Q: What is the target?

A: It is a Leptospira toxin of the RelE/ParE family, from a type II toxin-antitoxin system.

Q: Here is its sequence: ITRPYADLLIDGIHELRIKLSGSQIRILYFFCYKDYIILTNQFVKNTDKVPNSEINKAIKRRESFLQKYTEKILKELNL

And the starting nanobody: QVQLQESGGGLVQPGGSLRLSCAASGFTIRNNNLRWYRQAPGEEREFVAFISSSGRITNYADSVKGRFTISRDNGKNTLYLQMNSLKPEDTAVYFCVAEDYRGNPSWGQGTQVTVSS

In silico complex, binder last:
Amino acid sequence: ITRPYADLLIDGIHELRIKLSGSQIRILYFFCYKDYIILTNQFVKNTDKVPNSEINKAIKRRESFLQKYTEKILKELNL
Amino acid sequence: QVQLQESGGGLVQPGGSLRLSCAASGFTIRNNNLRWYRQAPGEEREFVAFISSSGRITNYADSVKGRFTISRDNGKNTLYLQMNSLKPEDTAVYFCVAEDYRGNPSWGQGTQVTVSS
Repeated sequence: ITRPYADLLIDGIHELRIKLSGSQIRILYFFCYKDYIILTNQFVKNTDKVPNSEINKAIKRRESFLQKYTEKILKELNL
Repeated sequence: QVQLQESGGGLVQPGGSLRLSCAASGFTIRNNNLRWYRQAPGEEREFVAFISSSGRITNYADSVKGRFTISRDNGKNTLYLQMNSLKPEDTAVYFCVAEDYRGNPSWGQGTQVTVSS
């Protein structure tokens, strides 16, 4: 069993790799409001480099998320 | 000290243009995602525009899309907002925000934009 792997990619997007049942799941995420970690997308690819399309998707999802959810709203949802 | 200072605001007629600047000191904006927000009296701050640290992605609020352009000049350590075809509803205090890779924001003090006949 491989330990989780996390690293900064670009533009504030980070990658987490989790090996589960023989498959490697790659998850992109970002930080916001000091204490929140928000997962944007997951994918399974056997290349080491994260595709630019996945990074761009994560960036766009982050911006959409931040426009909808203020810190106050997230606290009200008990997250 | 990390500081952001907006400038370029003022009074302009409907249909006019302004270019806002946001000068950073105490850090380099090269590693920051940058945003503009605005706030009208009695309203909550609203998102206006975004440019990523690499510059590869920009995004705009629907209300300003096609009229406003965000840009960055890392060499001058400055963020810009070109505002064209201004409308009375664009009247607000405009704030710049720099965000590091951990999501920590630094806010500017704001510059007033007034669009009036």

Where do they meet?

A: Numbering each chain sequentially, the target site spans strand residues including L8, I10, H14 and F31, a loop carrying D11, and a helical face with I59, K60, R62, E63 and Q67. Every structure here, and every gain, loss or tie, is computed rather than measured.

Q: Binder N32 has no steady contact, while S52 hydrogen-bonds to target D11. Would binding suffer with N32G+S52A?

A: Yes, it is predicted to suffer. No reliable pose emerges, so neither mutation can be singled out.

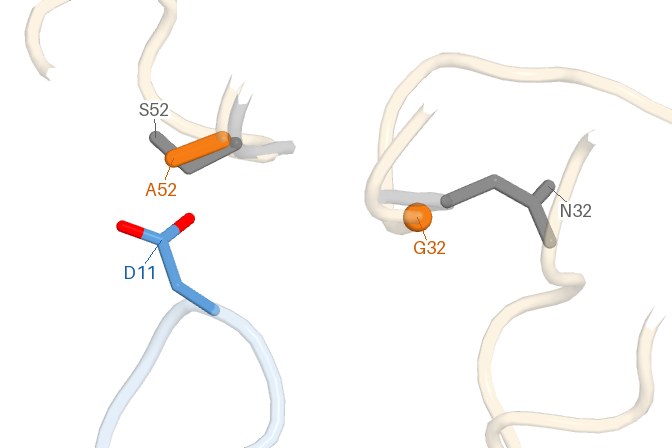
N32G+S52A overlaid on the earlier pose near target D11, with old side chains gray, new ones orange and target residues blue. Each close-up shows one of several predicted models, with close polar atoms joined by dashes; only those that persist from model to model count as bonds in the text.

Q: Binder F50 rests on target I59 and E63, and binder R102 on target F31. Which way does affinity move with F50R+R102K?

A: Downward, in the prediction, with no settled pose. Arginine may be a poor substitute for a ring against the nonpolar target I59.

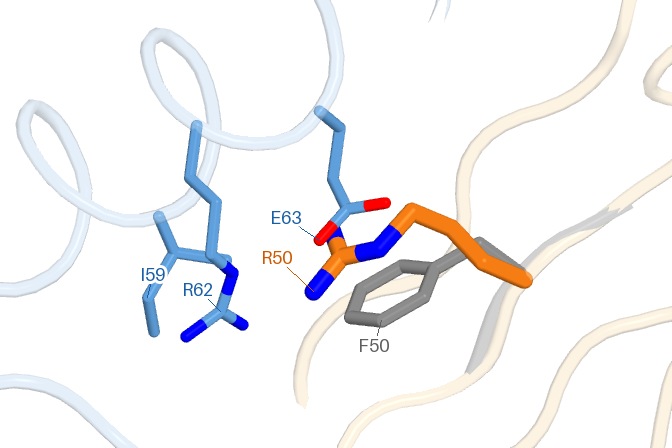
F50R overlaid on the earlier pose beside target I59, R62 and E63.

Q: In CDR1, N33 hydrogen-bonds to the backbone of target D11, and binder R35 forms a salt bridge with target E63, near the like-charged R62. Is N33T+R35K favourable?

A: It is predicted to be neutral, so the starting design remains the current lead. Lysine keeps the salt bridge, while threonine only grazes target R62 and E63. Binder S52 and F50 lose contacts as R56, I57 and R102 gain some, perhaps balancing out.

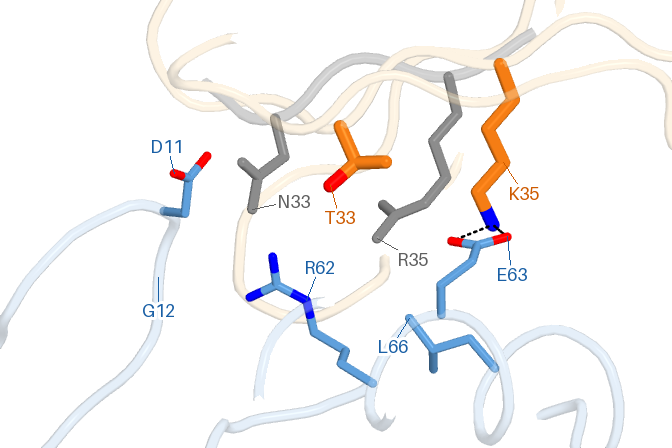
N33T+R35K with target D11, R62 and E63.

Q: At those same positions, does N33E+R35F reduce binding?

A: Yes, predicted binding falls, and the pose is uncertain. Phenylalanine cannot form the salt bridge, and glutamate may be repelled by target D11.

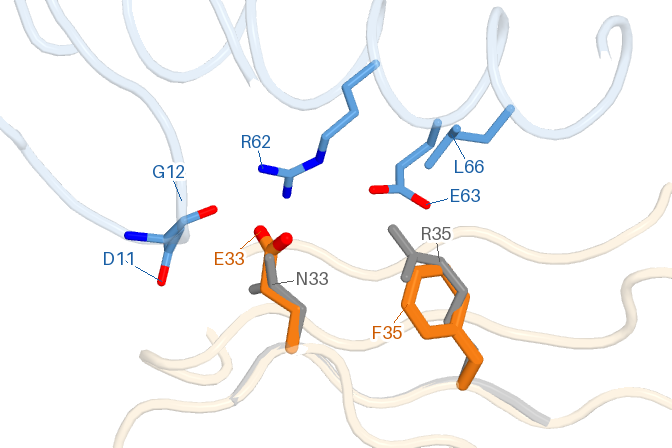
N33E+R35F overlaid on the earlier pose near target D11, R62 and E63.

Q: Binder N59 only brushes target E63 and Q67, and R102 in CDR3 lies against target F31. Does N59F+R102W leave affinity unchanged?

A: No, predicted affinity increases, and this variant becomes the current lead. The phenylalanine packs against target E63, the tryptophan covers target L8, H14 and F31, and binder G103 gains a backbone hydrogen bond with target K34. The rings probably bury more surface, though their contributions cannot be separated.

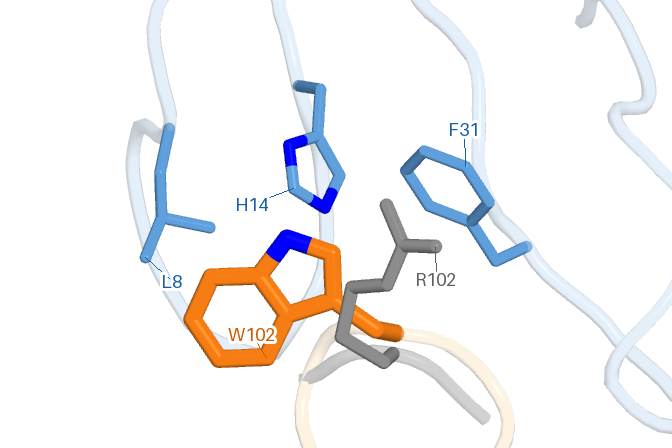
R102W with target L8, H14 and F31.

Q: Binder Y101 touches target L8, D11 and G12, and its backbone bonds to target H14; binder N32 has no steady partner. Would N32G+Y101A hurt binding?

A: Yes, severely, by the prediction, and no dependable pose remains. Removing the ring probably costs packing, and glycine may loosen CDR1.

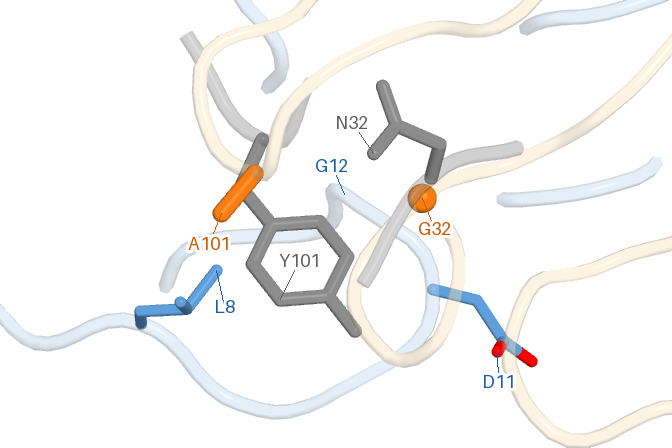
N32G+Y101A with target L8, D11 and G12.

Q: Binder R35 pairs with target E63, and S54 in CDR2 hydrogen-bonds to target D11. Where does affinity go with R35K+S54I?

A: Predicted affinity goes sharply down, without a clear pose. R35K is tolerated alongside N33T, so suspicion falls on the bulky, nonpolar isoleucine beside the target's aspartate.

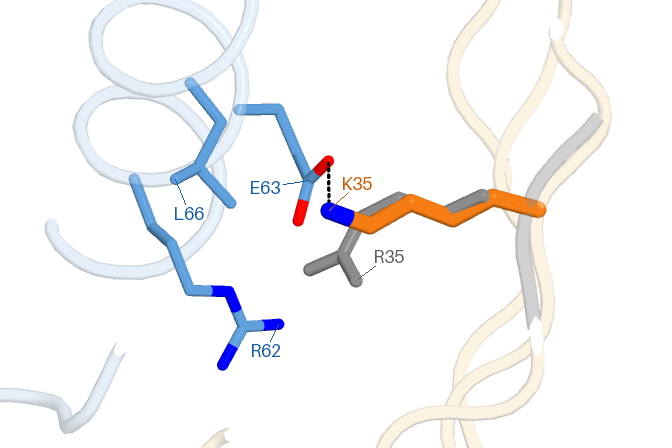
R35K with target R62, E63 and L66.

Q: Binder F50 lies on the target helix, and binder Y101 on target L8 and the D11 loop. Is F50R+Y101V favourable?

A: No, it is computed to be strongly unfavourable. The binder cannot be placed reliably, plausibly because two aromatic contacts go at once.

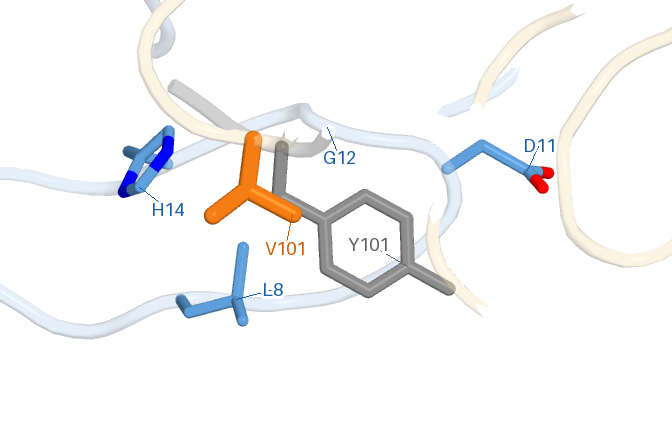
Y101V with target L8, D11, G12 and H14.

Q: Binder S52 and R56 both touch target D11, and the arginine hydrogen-bonds to target N56. Does S52L+R56S reduce binding?

A: Yes, modelled binding drops greatly, leaving the pose unresolved. Leucine may crowd the target loop, while serine lacks arginine's reach.

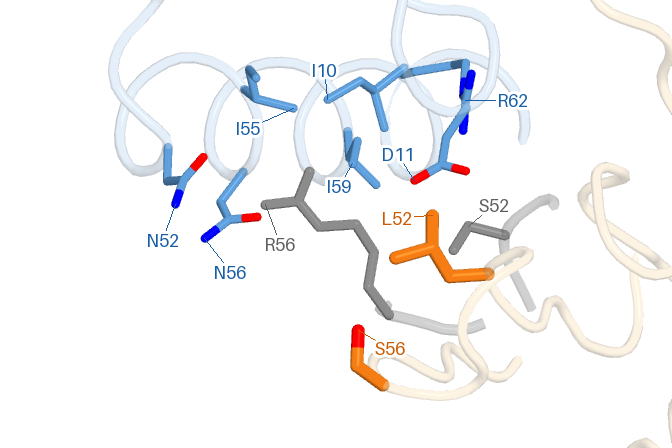
S52L+R56S with target D11, N56 and I59.

Q: Binder S52 and S54 both hydrogen-bond to target D11. Does S52R+S54D leave affinity intact?

A: No, expected affinity falls steeply, with no convincing pose. Arginine may be too large despite its complementary charge, and aspartate would face another acid.

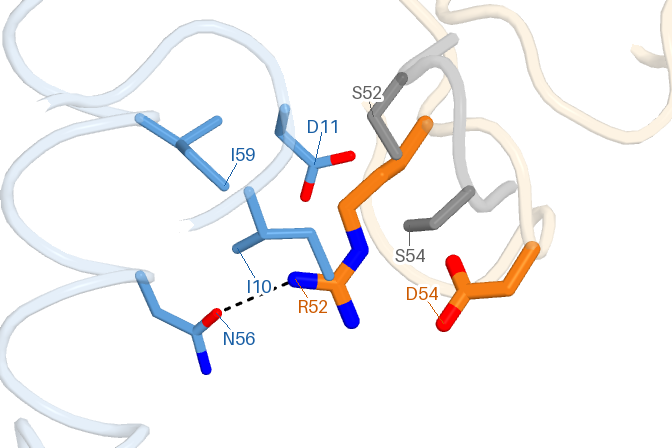
S52R+S54D with target I10, D11, N56 and I59.

Q: Binder N33 and S52 also share target D11 as a partner. Would binding suffer with N33H+S52H?

A: Yes, a large loss is predicted. There is no trustworthy pose to inspect, but two rings may not fit around that loop.

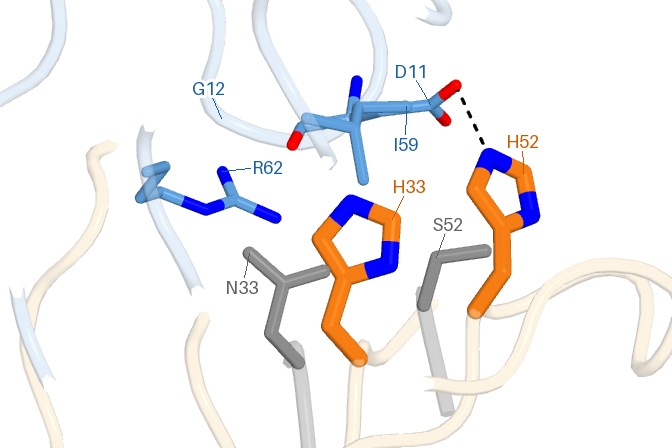
N33H+S52H with target D11, G12, I59 and R62.

Q: With binder F50 against target I59 and E63, and binder S52 at target D11, which way does F50Y+S52D move affinity?

A: Far downward, as modelled, and the pose is undetermined. Repulsion between aspartates is plausible, though tyrosine's hydroxyl could contribute.

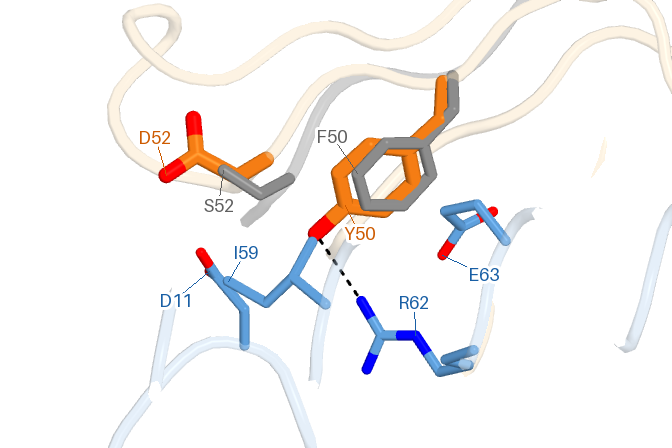
F50Y+S52D with target D11, I59, R62 and E63.

Q: Binder R35 and F59 both contact target E63. Is R35H+F59W a favourable change?

A: No, it is predicted to be very unfavourable, with no firm placement. Histidine, shorter and mostly uncharged, probably loses the salt bridge, and tryptophan may be oversized.

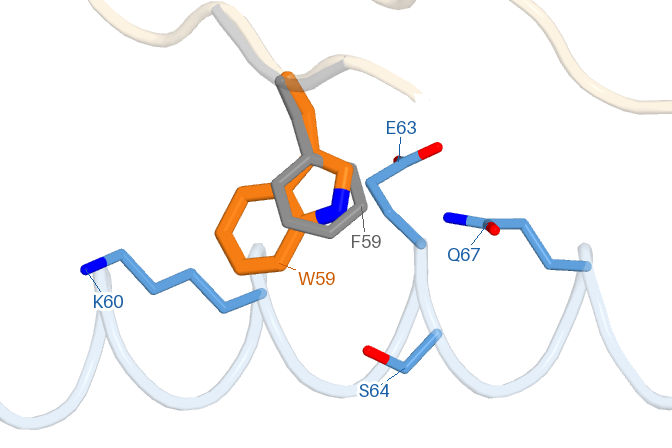
F59W overlaid on the earlier pose beside target K60, E63, S64 and Q67.

Q: Binder F59 leans on target E63, and binder G103 bonds backbone to backbone with target K34. Does F59Y+G103N weaken binding?

A: Yes, heavily, in the prediction, and no clear pose results. That backbone bond may need glycine's flexibility, although the added hydroxyl could also be responsible.

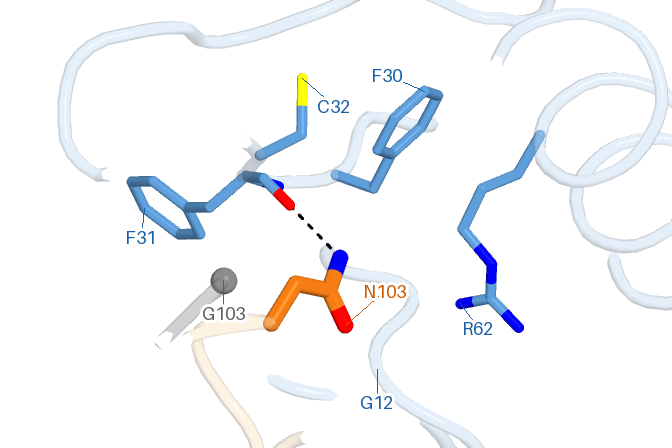
G103N with target G12, F30, F31, C32 and R62.

Q: Binder R35 bridges to target E63, and binder I57 sits against target I59. Does R35Y+I57L preserve affinity?

A: No, computed affinity plunges, and the pose is unreliable. Tyrosine removes the positive charge, and leucine's different branching may fit less well.

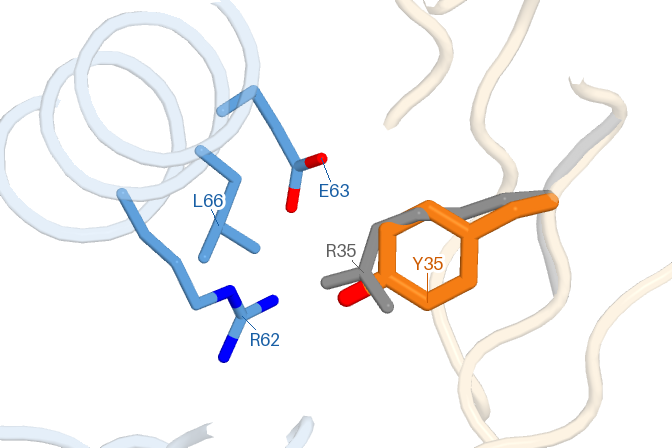
R35Y overlaid on the earlier pose beside target R62, E63 and L66.

Q: Binder N33 bonds to the backbone of target D11, and binder S52 bonds to the same residue. Would binding suffer with N33T+S52A?

A: No, it is predicted to improve greatly, making this variant the current lead. The pose shifts: the threonine packs against target D11 and bonds to it through backbone, while the alanine scarcely touches the target. Binder N31 gains a backbone bond with target D11, and binder N31 and S53 reach target I10, though binder S54 and Y101 let go of target D11.

Small side chains may let the loops reseat. Each mutation appears earlier without a gain, so the benefit seems to depend on their pairing or on the N59F+R102W background.

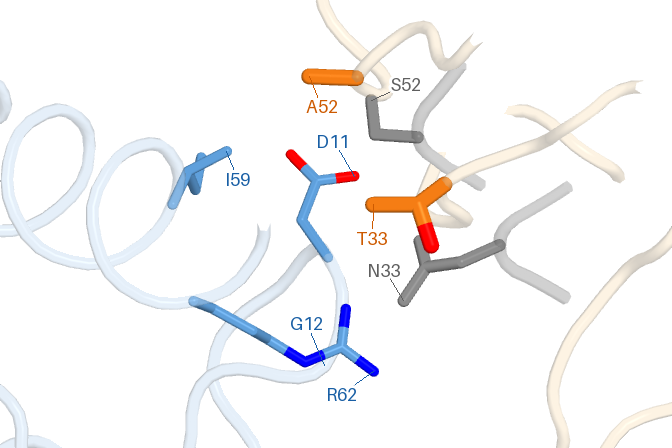
N33T+S52A with target D11, G12, I59 and R62.

Q: Binder N31 now touches target I10 and D11, and binder F50 still meets target I59 and E63. Which way does affinity move with N31T+F50W?

A: Downward, by the prediction. Threonine keeps the backbone bond but loses target I10. Tryptophan adds target K60, yet binder I57 loses target I59 and K60, suggesting that the larger ring displaces its neighbour. New contacts elsewhere apparently do not compensate.

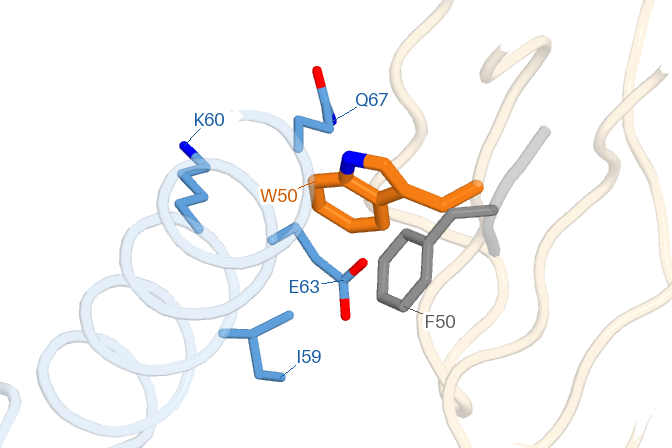
F50W with target I59, K60, E63 and Q67.

Q: Which design comes out best overall?

A: The one carrying N33T+S52A+N59F+R102W. It is predicted to bind far better than the start, with moderate confidence in its interface. Its sequence is: QVQLQESGGGLVQPGGSLRLSCAASGFTIRNNTLRWYRQAPGEEREFVAFIASSGRITFYADSVKGRFTISRDNGKNTLYLQMNSLKPEDTAVYFCVAEDYWGNPSWGQGTQVTVSS

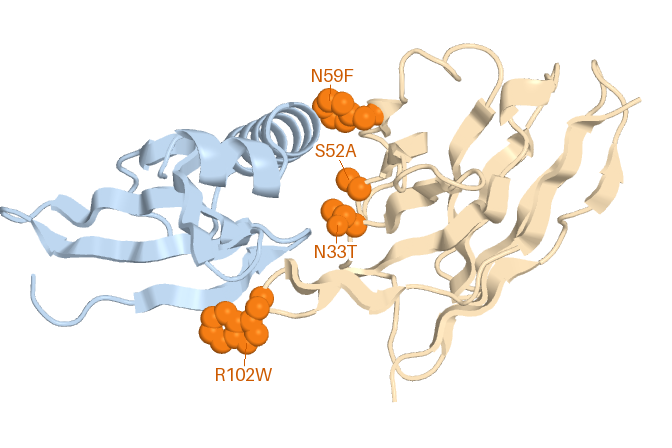
The whole final complex, target pale blue and binder pale orange, with side chains that differ from the start as orange spheres.

Q: What does this target want from a binder?

A: The predictions favour small residues around target D11: threonine at binder 33 with alanine at 52, supported by hydrogen bonds from N31 and S53. Against the target helix, they favour nonpolar packing from binder F47, F50, I57 and F59, plus salt bridges from a positive residue at binder 35 to target E63 and from binder E99 to target R62. Aromatic binder Y101 and W102 cover target L8, H14 and F31.

Because the mutations come in pairs, individual blame is tentative. Still, the predictions argue against bulky or acidic residues at binder 33, 52 and 54, against losing the charge at 35, and against replacing F50, F59 or Y101.